Nanobody substitutions against a DinB family protein

The target was a DinB family protein, or possibly one domain of it, from a candidate division NC10 bacterium. The site combined several helices, their neighboring loops and a pair of strands.

Target sequence: MTDPARIQRDMKGTASYLGQVRRQGALRVQAATPALLKRAIAGLGRAALTRRPALGKWSLQEIVCHLADVEVVTGWRYRMILAQSGSPLTAFDQDRWASETNYRRQDPKVALETFAALRRRHLALIRQTPRTAWSRFGIHQERGRVTFRDLVEWEAAHDLNHLAQVTRLRRLLASSRRTRKR

Starting nanobody: QVQLVESGGGSVQAGGSLRLSCAASGSTSSIFALGWFRQAPGKEREGVAALFKKTGYTYYADSVKGRFTVSLDNAKNTVYLQMNSLKPEDTALYYCAADLIGFSGRLSVHEYQYWGQGTQVTVSA

Predicted starting complex, target first:
Amino acid sequence: MTDPARIQRDMKGTASYLGQVRRQGALRVQAATPALLKRAIAGLGRAALTRRPALGKWSLQEIVCHLADVEVVTGWRYRMILAQSGSPLTAFDQDRWASETNYRRQDPKVALETFAALRRRHLALIRQTPRTAWSRFGIHQERGRVTFRDLVEWEAAHDLNHLAQVTRLRRLLASSRRTRKR
Amino acid sequence: QVQLVESGGGSVQAGGSLRLSCAASGSTSSIFALGWFRQAPGKEREGVAALFKKTGYTYYADSVKGRFTVSLDNAKNTVYLQMNSLKPEDTALYYCAADLIGFSGRLSVHEYQYWGQGTQVTVSA
């Protein structure tokens, strides 16, 4: 079973997220992410969850909402690729999704529950997918040909990218508590 | 693992042109997208243009479309930003960035992992 704390420690010395994914295993990374996110938001009030670290950067709440919405998109892409190799994969504007669906007002607990439930189902799907199907693909306007293998690895690397963002935010929140001490 | 060095910034009058360069070194074969971003004082860093290496697809912010052109010299691992018809509101620190994950963020700062130090562009009225 993948140790979430080991995933976090291994991130610190590594040059690329895809390299980390290939060393650790995409499924291990994906399986660890929900628990790491749950720990990151545990016990935090609304002010901490909605605090943006700088102008134009996401709060913890916004990152969790983003990951939940990405999991919806990626789950659909898994199914399109497996069911209909060669299918078009629609691009989306993640910044507009965050603003137009108002991530700042959403419930981060519900978003985390959505992410974790979908991720559990997708891990089962990936584990049951025969290796001969991993070369099936979709066509993305920007990325070109995207295989099922690519998508599985990219999702894990995407997790690591946002987990690093979460780690930086948690350090900022801890530092703010120290400066507020009398 | 990837280093990015911008050059070509400077001062010009409105209506003028500049060409920015960004030399990439290191694990450049792993780059999926190269982007240009800018930040004016007191404002958010915003995406300007992106180029996706595999497909050659380019994407532009509405504010620069038709005036700016992004291009890539694969042999030199150098991405360029040709900026024409410059306006005072184009004044900013311009950054080059690389996405090595391949999750398409277009112009989202959240999806680029490697960044240059920036080059200043100043456009006077």

All structures and binding outcomes here were computational predictions, and none was measured. Residues are numbered sequentially, without an antibody scheme. The nanobody initially contacted the target mostly through CDR3, with CDR2 beside the target's Q141–R145 stretch. Each step made substitutions in the working design, the best binder up to that point.

1. I101→D. In CDR3, the isoleucine lay against target Y17, A157, H158 and N161, with a backbone hydrogen bond to W154. In this variant, the predicted interaction with the target was preserved. The aspartate instead touched target S16 and Y17, hydrogen bonding to S16 and the Y17 backbone. These polar contacts may have offset the lost packing. The working design was unchanged.

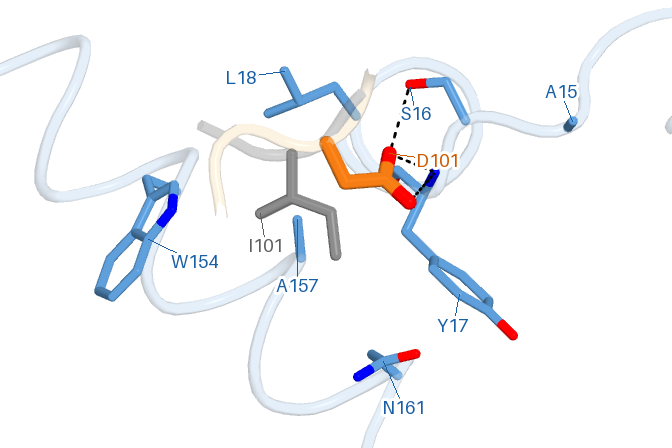
I101→D near target S16, Y17 and W154, with the old side chain gray, the new one orange and target residues blue. Only one of the repeated predictions is pictured each time, with dashes for its possible hydrogen bonds; the text goes by what most predictions agree on, which may be fewer bonds.

2. Y57→N/R106→Y. CDR2's Y57 hydrogen bonded to target Q141 and packed against Q141 and E142, while CDR3's R106 formed a salt bridge with E142. Compared with the working design, this binder showed a loss of predicted affinity. N57 hydrogen bonded to target E142, and Y106 rested on A91 and E142. Losing the charge pair, the Q141 contacts or both could explain the drop. Neither substitution was kept.

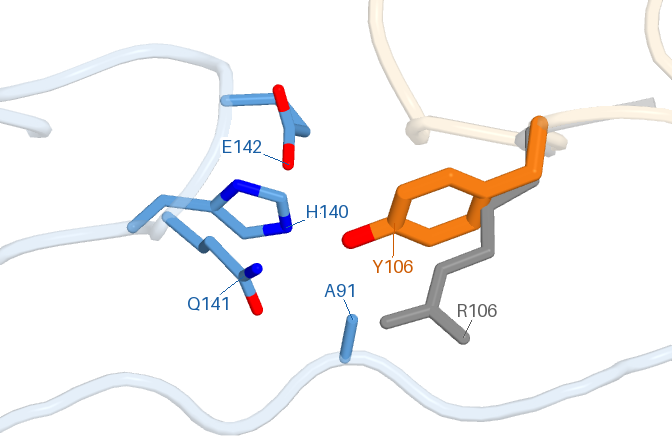
R106→Y beside target A91, Q141 and E142.

3. I101→F/S104→F. I101 had its original helical contacts, and S104, also in CDR3, hydrogen bonded to target E142 and touched R143. Modelled affinity decreased, and the pair was discarded. F101 reached only target Y17. F104 settled against target V70, F92 and H158, a patch the binder's F103 already used in the starting design, so the extra ring probably added little to repay the lost contacts.

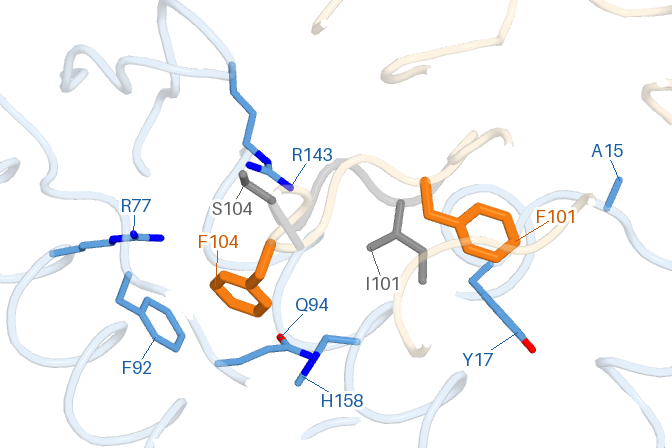
I101→F/S104→F with target Y17, F92, R143 and H158.

4. V109→I. This CDR3 valine had no consistent contact with the target. Once the substitution was made, the binder was predicted to grip more tightly. The isoleucine reached target loop residue K57, suggesting that one extra carbon was enough to meet the lysine, whose side chain is largely hydrocarbon. This became the working design.

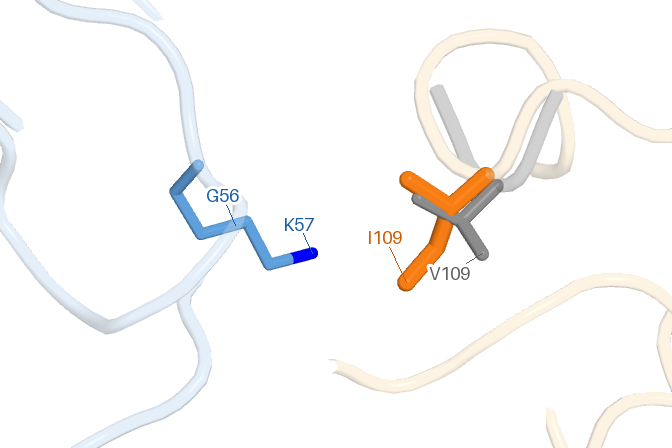
V109→I next to target G56 and K57.

5. L100→Y/I101→A. In CDR3, L100 only grazed target L18, whereas I101 packed against Y17, A157, H158 and N161. The computed consequence was weakened binding. Y100 found no stable partner, A101 merely brushed target W154 and A157, and the binder's Y114 lost its bond to the target A15 backbone. Alanine plausibly gave up packing without the polar compensation aspartate had offered, though the tyrosine may share the blame. Both were dropped.

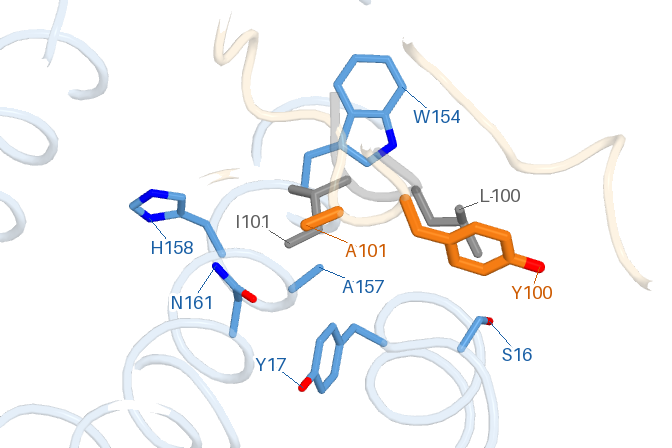
L100→Y/I101→A near target Y17, W154, A157 and H158.

6. G105→E/H110→E. In CDR3, G105 made no lasting contact, while H110 lay on target K57 and W58 and hydrogen bonded to W58 and N161. In this variant, the predicted interaction was strengthened, and the pose shifted. E105 formed salt bridges with target R77 and R143, packed against A91, F92 and H140, and hydrogen bonded to H140 and the F92 backbone. E110 stayed on target K57 and W58, bonding to the W58 backbone and Q165. The binder's framework E44 also paired with target R52. Matching acids to this basic surface probably outweighed E105's proximity to the like-charged target E142. Both substitutions were carried forward, their individual shares unknown.

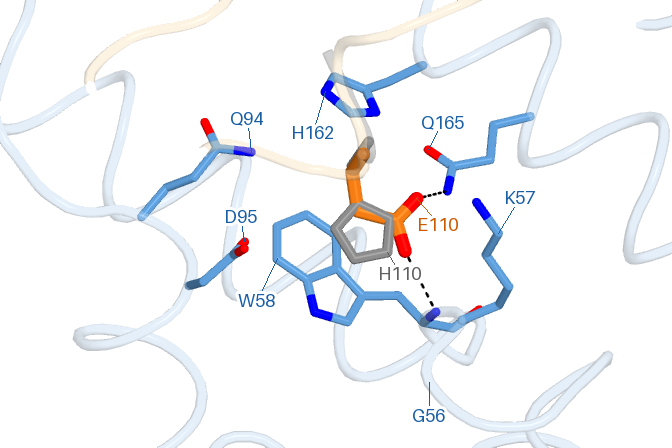
H110→E among target K57, W58 and Q165.

7. E105→G/S108→K. E105 paired with target R77 and R143, and CDR3's S108 rested on Q94. Compared with the working design, this binder showed a large loss of predicted affinity. The pose moved again, G105 had no steady partner, and the binder's E44 separated from target R52. New salt bridges, including K108 with target D95, evidently did not compensate. Removing E105's network was a likely cause, but lysine's bulk could also have hurt. The working design stood.

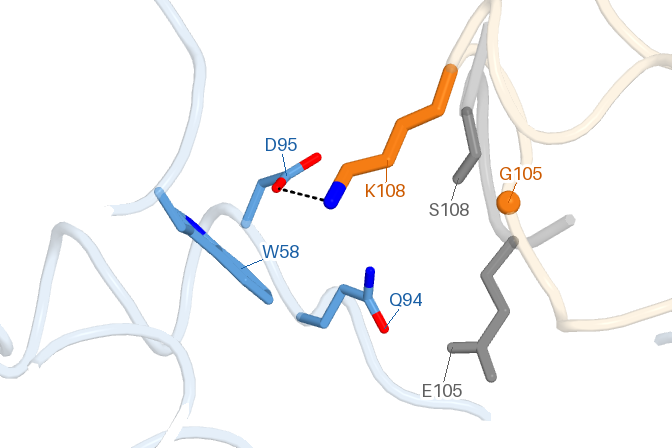
E105→G/S108→K near target W58, Q94 and D95, with the old binder laid onto the new pose.

8. S108→W. The serine again started against target Q94. Modelled affinity decreased. Tryptophan spread across target F92, D93 and Q94 and hydrogen bonded to the F92 backbone, but the binder's E111 lost its packing on Q94. A large residue here may have disturbed its neighbors more than its own contacts were worth. Serine was retained.

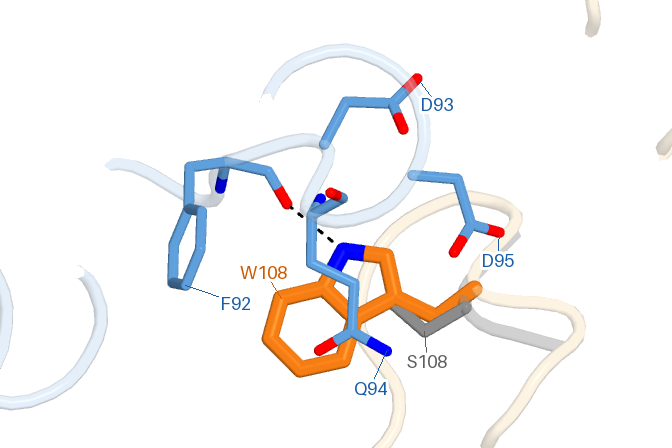
S108→W against target F92, D93 and Q94.

9. D99→Q/G102→N. In CDR3, D99 had no regular target contact, and G102 made a backbone hydrogen bond to target R143. With these substitutions, the binder was predicted to grip far more tightly. N102 kept that bond and packed on target W154, as the binder's F32 and I101 now did too. The binder's K54 also regained a bond to the target R145 backbone. Covering the tryptophan's broad ring probably helped, although Q99, still without a partner, may have acted through loop shape or charge. Both entered the working design.

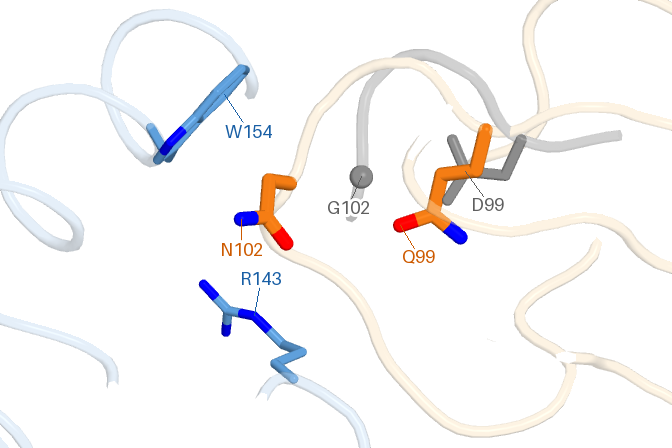
D99→Q/G102→N with target R143 and W154.

10. N102→S/R106→S. N102 packed on target W154, while R106 touched D93 and held E142 through a salt bridge and a backbone hydrogen bond. The computed consequence was greatly weakened binding. Both serines kept the backbone bonds, and S106 added a hydrogen bond to target E142, but the salt bridge and these positions' packing on W154 and D93 disappeared. The short side chains apparently could not replace those interactions, and neither was adopted.

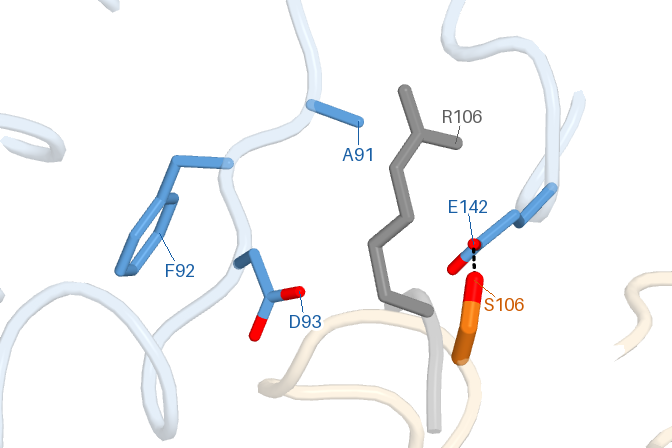
R106→S near target D93 and E142.

11. T55→S/S108→E. CDR2's T55 hydrogen bonded to the target E142 backbone and packed on E142 and R143, while S108 touched Q94. In this variant, the predicted interaction was severely weakened. No reliable pose emerged, so contacts could not explain the result. Repulsion between E108 and target D93 or D95 was conceivable, but only a guess. The pair was set aside.

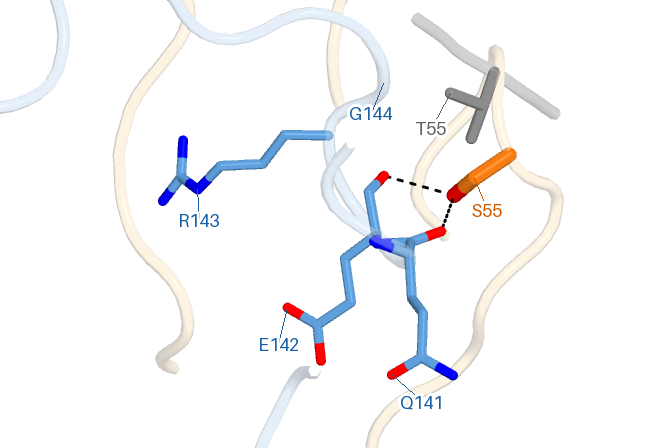
T55→S beside target Q141, E142 and R143.

12. E111→N. This CDR3 glutamate hydrogen bonded to target H66, Q94, H158 and H162. Compared with the working design, the binder showed a steep loss of predicted affinity. Asparagine made only a glancing contact with target Q94, the pose shifted, and the binder's E44 lost its salt bridge to target R52. The shorter, neutral side chain seemed unable to engage the histidine cluster. Glutamate stayed.

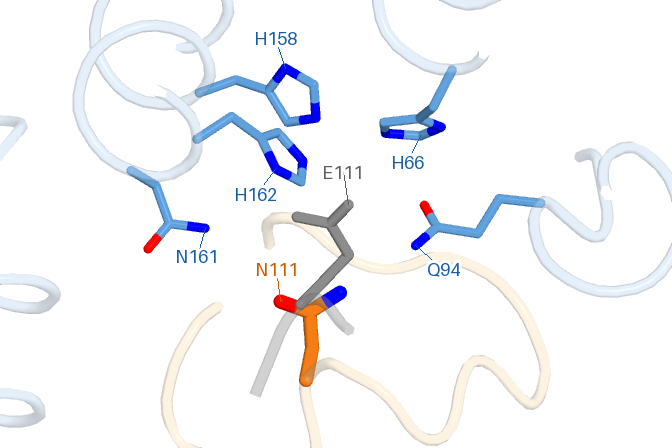
E111→N with target H66, Q94, H158 and H162.

13. Y114→H. By now this CDR3 tyrosine had no persistent target contact. Modelled affinity was maintained. Histidine made no steady contact either, which probably explained the tolerance, although the binder's I101 lost its packing on target H158. The working design remained as it was.

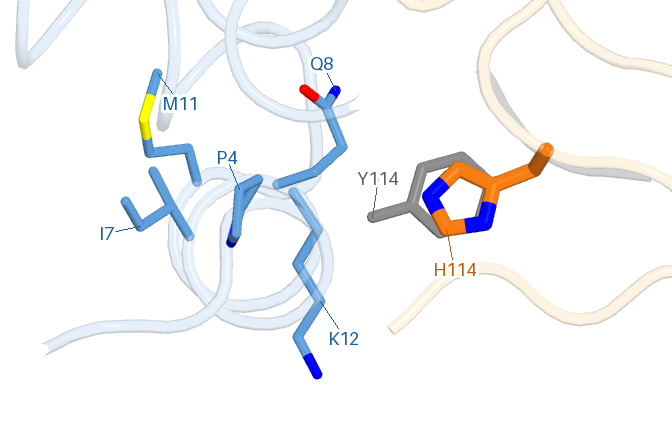
Y114→H with target I7, Q8, M11 and K12.

14. T55→I. The threonine bonded to the target E142 backbone and lay against E142 and R143. After this substitution, the binder was predicted to grip more loosely. Isoleucine packed on target E142 and G144 but had no hydroxyl to offer, so the lost hydrogen bond was the likely cost. Threonine was kept.

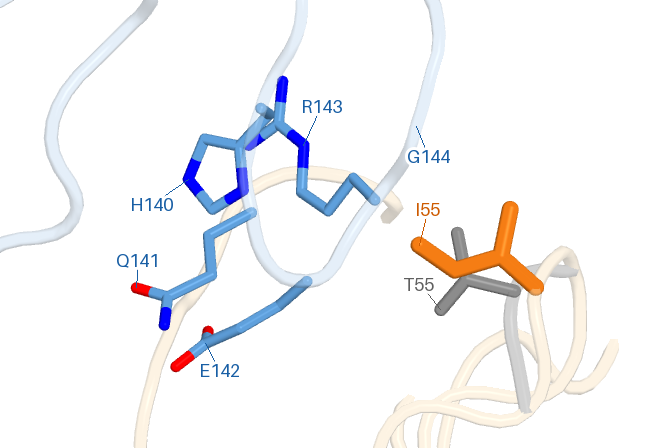
T55→I against target E142, R143 and G144.

15. N102→G/E111→D. N102 covered target W154 and bonded to R143, while E111 engaged Q94 and the histidine cluster. The computed consequence was much weaker binding. G102 kept only the backbone bond, D111 scarcely reached target N161, and the binder's I101 left target Y17, A157 and H158. Aspartate retained the charge yet missed the histidines, suggesting that length mattered, though the lost W154 packing may also have contributed. Neither substitution was kept.

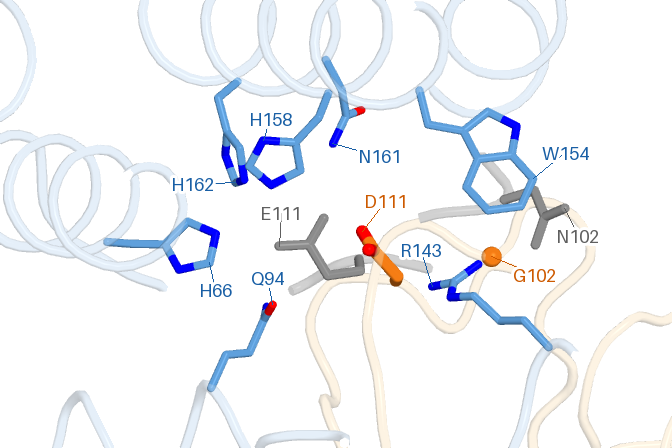
N102→G/E111→D with target H66, W154, H158 and H162.

The best design came from step 9 and carried D99→Q/G102→N/G105→E/V109→I/H110→E. It was predicted to bind far better than the starting nanobody, with a confidently modelled interface.

Final nanobody: QVQLVESGGGSVQAGGSLRLSCAASGSTSSIFALGWFRQAPGKEREGVAALFKKTGYTYYADSVKGRFTVSLDNAKNTVYLQMNSLKPEDTALYYCAAQLINFSERLSIEEYQYWGQGTQVTVSA

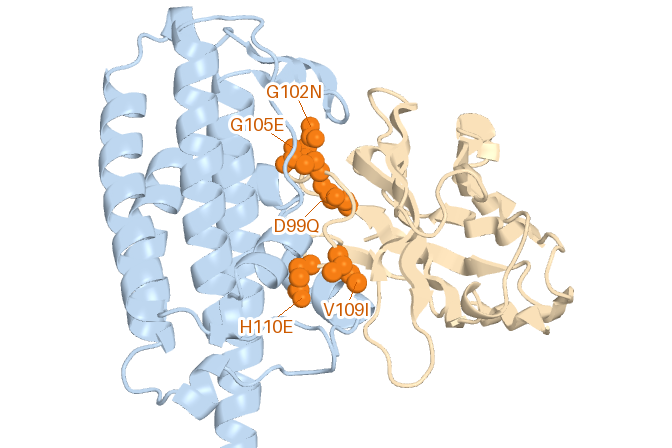
The final complex, with the target pale blue, the binder pale orange and side chains that differ from the start as orange spheres.

The predictions favored acidic side chains long enough to reach the target's histidines and basic residues. The clearest case was binder E111, facing target H66, H158 and H162. Binder E105 at target R77 and H140, and E110 at K57 and Q165, fitted that pattern but were only changed in pairs. The target's acidic E142 appeared to suit a positive partner at binder 106 and a backbone hydrogen bond from binder T55.

Around target W154 and the adjoining helices, the models favored packing from binder I101, N102 (introduced with Q99) and the untested F103, although aspartate was tolerated at 101 early on. Isoleucine was preferred to valine at binder 109, and 114 accepted histidine. The predictions argued against shortening E111, removing the hydroxyl at 55, enlarging S108, or assuming that extra aromatic contacts would improve binding.